# Tuning a minibinder against a YlxR domain

The binder covered a target surface built largely from strands and loops, where basic side chains and exposed backbone lay alongside a leucine, a proline and a pair of acidic residues. The target was a YlxR domain-containing protein from Bacillota, possibly represented here by a single domain.

Target sequence: MKKVPLRKCIVTGEQHPKGEMLRVVLTPEDTIEIDPSGRKNGRGAYLYVTEETIEKAQKSRALERALKTKVPVEIYEELKNYVR

Starting minibinder, 94 residues: GKIEVDEDFDQYDFTFTDKNGNKWDGALSPSKEGPLYLVLMIQNKKTGERYSAIVRASEDGIDFVLERVIRKPSEEVKKLFQEAIEELIKLARQ

Predicted starting complex, target first:
Amino acid sequence: MKKVPLRKCIVTGEQHPKGEMLRVVLTPEDTIEIDPSGRKNGRGAYLYVTEETIEKAQKSRALERALKTKVPVEIYEELKNYVR
Amino acid sequence: GKIEVDEDFDQYDFTFTDKNGNKWDGALSPSKEGPLYLVLMIQNKKTGERYSAIVRASEDGIDFVLERVIRKPSEEVKKLFQEAIEELIKLARQ
Repeated sequence: MKKVPLRKCIVTGEQHPKGEMLRVVLTPEDTIEIDPSGRKNGRGAYLYVTEETIEKAQKSRALERALKTKVPVEIYEELKNYVR
Repeated sequence: GKIEVDEDFDQYDFTFTDKNGNKWDGALSPSKEGPLYLVLMIQNKKTGERYSAIVRASEDGIDFVLERVIRKPSEEVKKLFQEAIEELIKLARQ
């Protein structure tokens, strides 16, 4: 019953299994990276990726708040590649 | 309360004030180096200046030891991490 860890989407506030979420990470090397495996070191934020959640994240700067740093616009462009 | 660093550990956020009165955000997260080795990232709340280190946690989650600074090590940065770790230990004991 308890075998799948849940994570909260920074945009919707809804919880989903970790494997259904996309992690974006601020690495110890000061880079912002998309982390599909969830295994990169660093401060992370999780997003359930749809076109709608990407747009809302960008307009609200949800990733910037969660990671406490500026997020390059290129990250929002790359997130579109993970829309299901 | 103690900080549980099990396989479901995600991230532990905290704050601390250094000896000069500067306020920092800290984040403790898993590392690939093995069990009980964690990444500690700290960021100055005013300037955005950031540092990263590996810390080793005790099995009971109430003690932490600086293992190494990941980049730009100096005595000053090591002291800053010791102050962050002192705060982590205080929080773990609550």

All structures and effects described here were computed: predictions of the interface decided each outcome, and nothing was measured in an assay. Each variant was built on the best design so far, called the incumbent, and compared with it. Residues belong to the binder unless identified as the target's.

## 1. D25P + K32I

The predicted effect of D25P + K32I was strongly negative. Position 25 still rested against target K68, and loop position 32 kept its packing on target R39 and its backbone hydrogen bond to target N41. The contacts did not explain the decline, but proline lacks a backbone NH and may have disturbed strand 2.

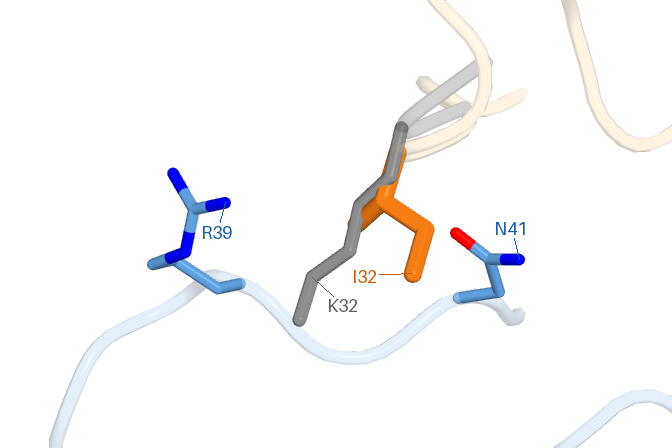
K32I beside target R39 and N41, with the old side chain gray, the new one orange and target residues blue. In every panel, a dashed line is a polar contact in that particular model; the text goes by what most predictions agree on, which may be fewer bonds.

## 2. S29Q + V39F

S29Q + V39F was predicted to be neutral and was not retained. On strand 3, F39 reached target P28 and G42 as well as N41, valine's partner. On strand 2, Q29 exchanged serine's hydrogen bond to the backbone of target G42 for one to G44, while Q11 lost its hold on target R43 and G44. Gains and losses may have cancelled.

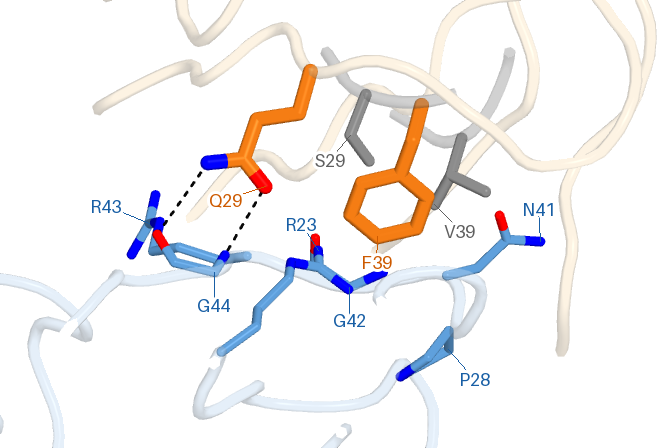
V39F and S29Q with target P28, N41, G42, R43 and G44.

## 3. F9G + D10S

The loop changes F9G + D10S were predicted to be deleterious. D10 had formed a salt bridge with target R7, which serine only grazed. Position 9 made little contact before or after. Losing the charge pair was a plausible cause, although glycine could also have loosened the loop.

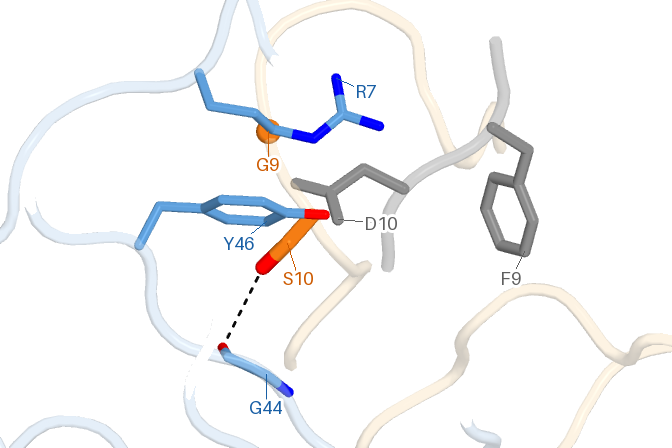
D10S and F9G near target R7, G44 and Y46.

## 4. D8E + R50H

D8E + R50H had a negative predicted effect. From strand 4, R50 had lain against target L26, formed a salt bridge with target D30 and hydrogen-bonded to target T69. The shorter, mostly uncharged histidine managed only a hydrogen bond to that aspartate. E8 also gave up loop contacts with target P5 and R7, so either change could have been responsible.

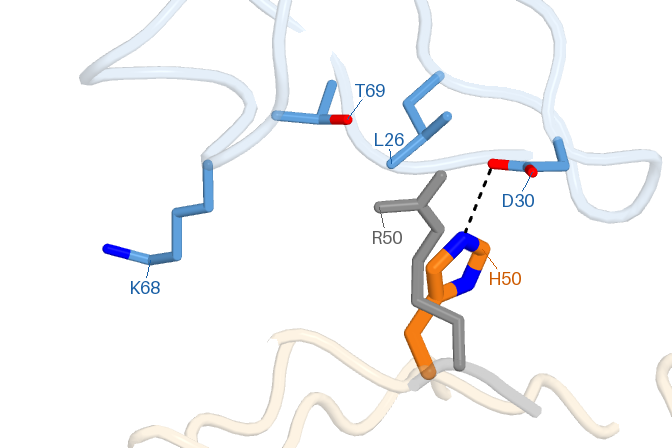
R50H among target L26, D30, K68 and T69.

## 5. A27S + M41W

For A27S + M41W, the predicted effect was negative. S27 gained a hydrogen bond to target R43. On strand 3, M41 had touched target L26 and G42, whereas tryptophan touched target L26, R43 and K68. The added contacts brought no benefit, perhaps because the rigid ring fitted less easily than flexible methionine.

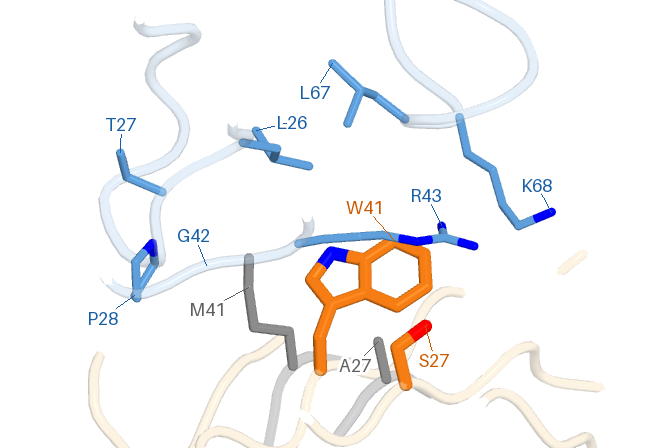
M41W and A27S with target L26, G42, R43 and K68.

## 6. D8Y + S29R

D8Y + S29R was predicted to be severely deleterious. D8 had contacted target P5 and R7, and S29 had bonded to the backbone of target G42. The variant could not be placed reliably, leaving its contacts unknown. A long, positive arginine may have been hard to accommodate against this basic region.

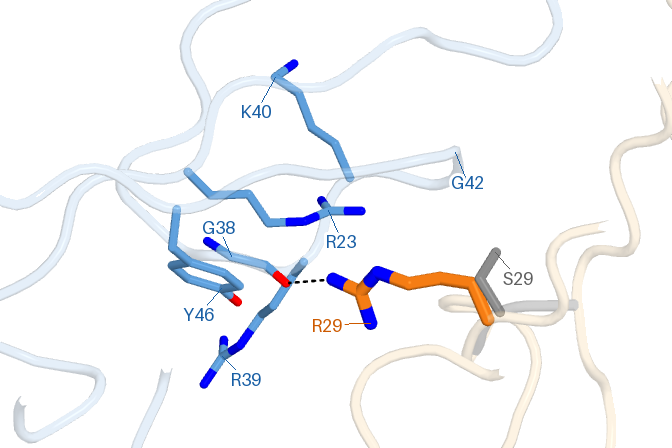
S29R with target R23, R39, K40 and G42.

## 7. R50E + I70V

Combining R50E + I70V gave a large negative predicted effect. V70 preserved isoleucine's contact with target P28. E50 found a salt bridge with target R43, but placed a negative charge near target D30, arginine's former partner. Turning that attraction into repulsion was the likeliest cost.

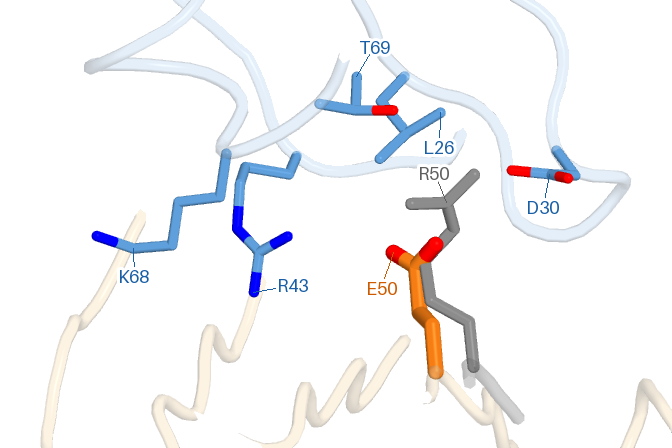
R50E near target L26, D30, R43 and T69.

## 8. D8L + R50P

The variant D8L + R50P was predicted to be deleterious. Leucine maintained the contacts with target P5 and R7. Proline merely rested against target D30, without arginine's salt bridge or its reach to target L26 and T69. This pointed toward position 50, where proline could also have distorted the strand.

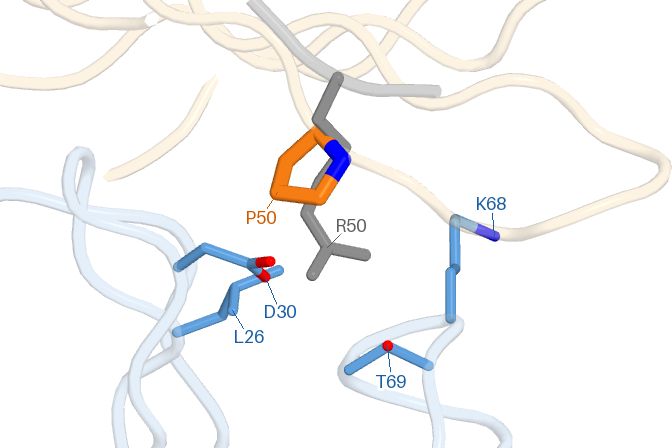
R50P with target L26, D30 and T69.

## 9. N22D + M41W

N22D + M41W had a strongly negative predicted effect. Position 22 made no lasting target contact in either form, while W41 again lay against target L26, R43 and K68. Tryptophan's bulk remained suspect, though the contacts did not explain why the decline exceeded that of variant 5.

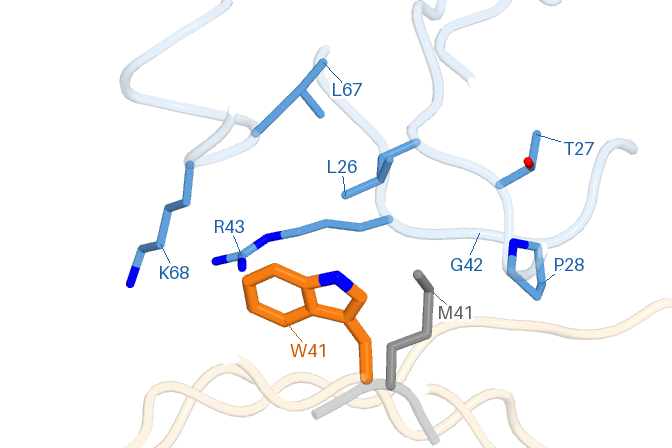
M41W amid target L26, G42, R43 and K68.

## 10. F9Y + I70L

The conservative pair F9Y + I70L was predicted to be deleterious. Position 9 still only brushed target R7, and position 70 still met target P28. Nearby, D10 stopped packing against target R7 and gained polar contacts with target K18 and Y46. These shifts offered no clear cause.

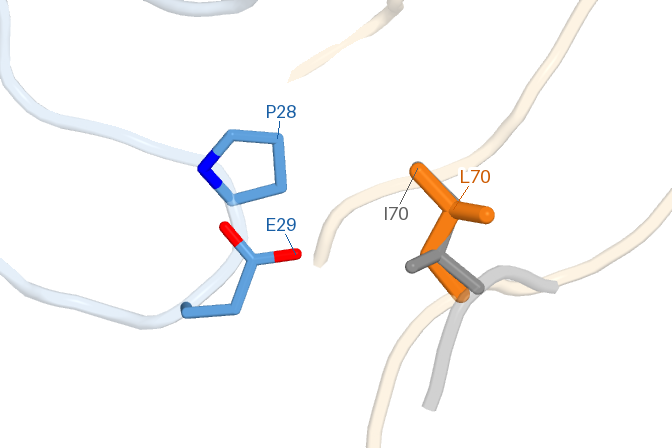
I70L beside target P28 and E29.

## 11. E4Y + M41W

With E4Y + M41W, the predicted effect was strongly negative. Neither residue at position 4 engaged the target steadily. W41 spread across target L26, T27, P28, G42 and R43, and Q11 lost its packing on that arginine. Tryptophan had now fared poorly with three different partners, suggesting a poor fit, although it was never tested alone.

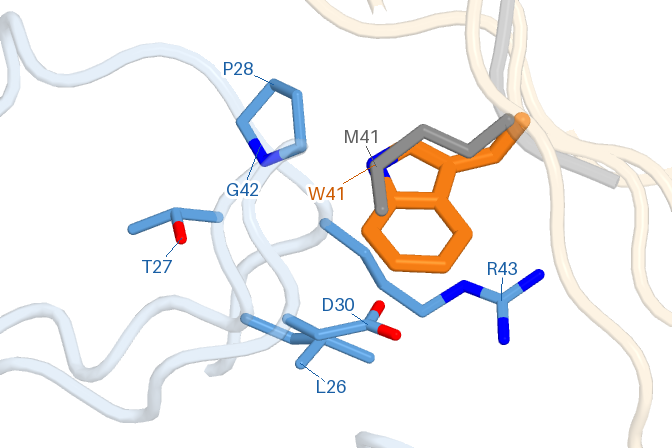
M41W with target L26, T27, P28, G42 and R43.

## 12. D8S + K32E

D8S + K32E was predicted to be beneficial. Both loop positions kept their backbone hydrogen bonds, S8 to target R7 and E32 to target N41. S8 no longer leaned on target P5, and packing at position 32 moved from target R39 to N41. Removing a lysine beside an arginine may have eased repulsion, but variant 1 had also removed it, so the accompanying change or the particular replacement evidently mattered. This variant became the incumbent.

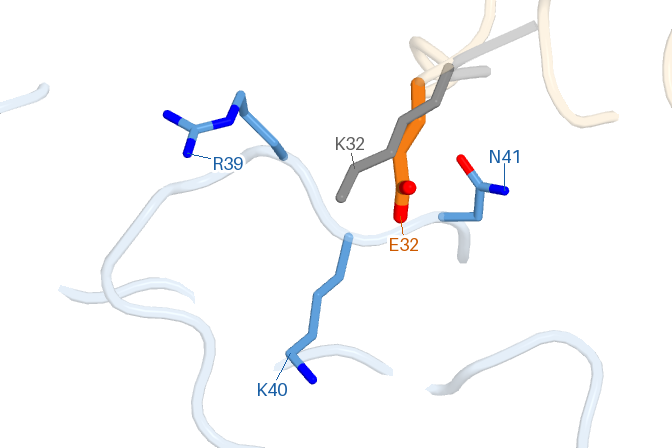
K32E beside target R39, K40 and N41.

## 13. E32V + R50E

The predicted effect of E32V + R50E was sharply negative. In the incumbent, E32 had engaged target N41, and R50 had engaged target L26 and D30. No dependable arrangement emerged for the variant. Repulsion from target D30 was a reasonable inference from variant 7, though valine might have contributed.

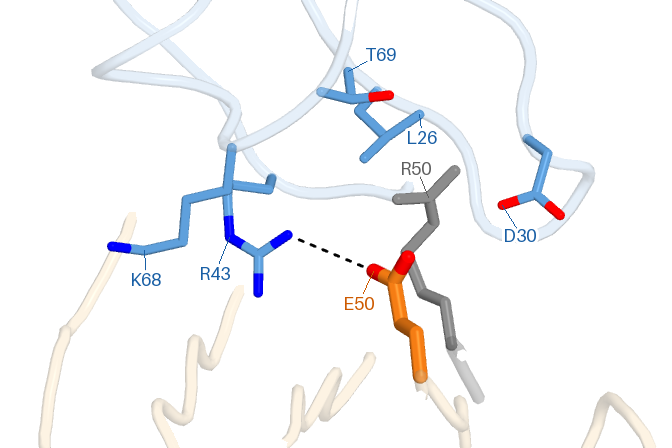
R50E with target L26, D30 and R43.

## 14. D13E + V39F

D13E + V39F had a positive predicted effect. On strand 1, aspartate had made no stable contact, whereas glutamate, one methylene longer, formed a salt bridge with target R43. F39 again covered target P28, N41 and G42, and S31 replaced E32 as a hydrogen-bond partner of target N41. Since V39F had earlier been part of a neutral pair, the salt bridge may have made the difference, or S29Q may have masked a benefit of the ring. Both changes were carried forward.

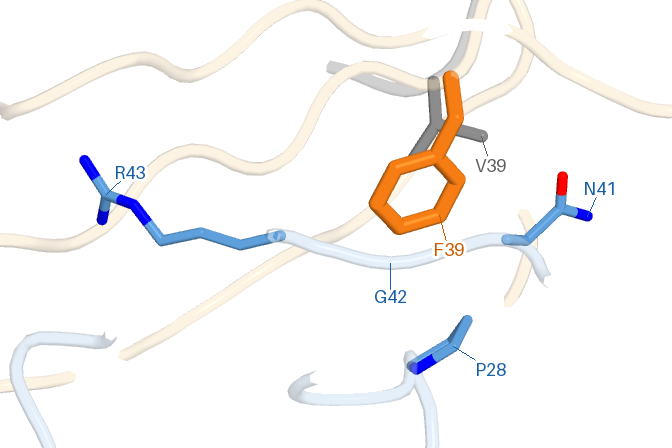
V39F with target P28, N41, G42 and R43.

## 15. E32D + Q43Y

E32D + Q43Y was predicted to be highly deleterious. Position 32 traded packing on target R39 for a backbone hydrogen bond to target N41. On strand 3, tyrosine lay against target K68 but lost glutamine's hydrogen bond to its backbone, and S52 lost contact with target P28. The ring may have been a poor substitute for a well-placed amide, though the changes were not separated.

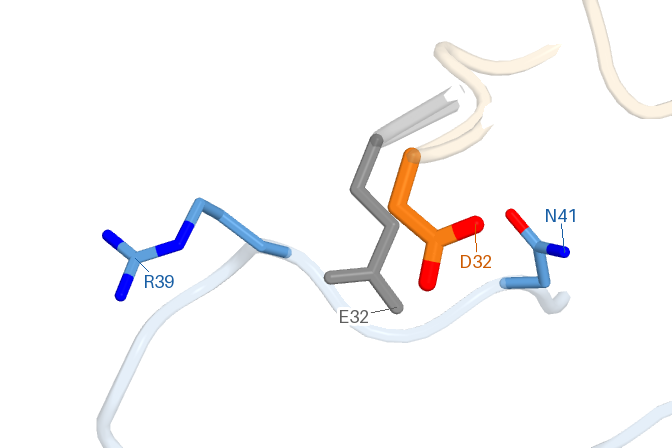
E32D near target R39 and N41.

## 16. Q11M + E32Y

For Q11M + E32Y, the predicted effect was positive. M11 stayed against target R43 while giving up glutamine's hydrogen bond to the backbone of target G44. Y32 kept the packing on target R39 and added a hydrogen bond to target K18. Tyrosine offers both a flat face for arginine and a hydroxyl for lysine, which may have helped, as may methionine's nonpolar packing. Both changes joined the incumbent.

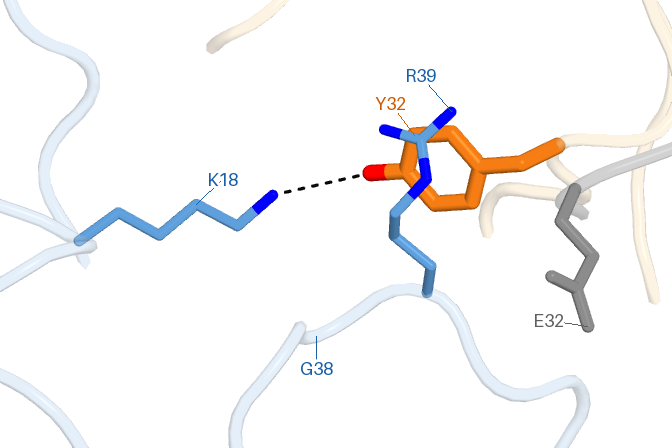
E32Y with target K18, G38 and R39.

## The resulting design

The best design carried D8S + Q11M + D13E + K32Y + V39F. Together these changes were predicted to be strongly beneficial relative to the start, and the interface was modelled with confidence.

Final sequence: GKIEVDESFDMYEFTFTDKNGNKWDGALSPSYEGPLYLFLMIQNKKTGERYSAIVRASEDGIDFVLERVIRKPSEEVKKLFQEAIEELIKLARQ

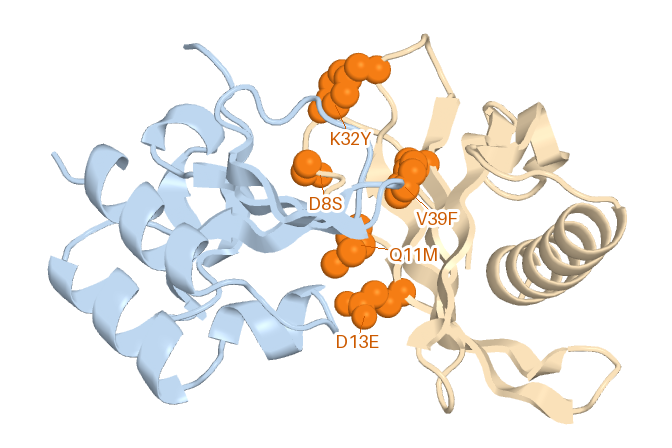
The final complex, with the target pale blue, the binder pale orange and side chains that differ from the start as orange spheres.

## What this target wants from a binder

The predictions favored charges matched to their local partners: D10 and E13 for target R7 and R43, and R50 for target D30, with the length to reach target L26 and T69 too. They favored nonpolar packing from F39 and I70 on target P28, M41 on target L26 and M11 on target R43, along with Y32 spanning target R39 and K18. Polar S29 and Q43 supplied hydrogen bonds to the target backbone at G42 and K68.

Because changes came in pairs, individual preferences remained inferences. The most consistent warnings were against replacing R50, especially with glutamate, and against tryptophan at position 41. Single variants also argued against proline at 25, arginine at 29, tyrosine at 43 and losing the acid at 10.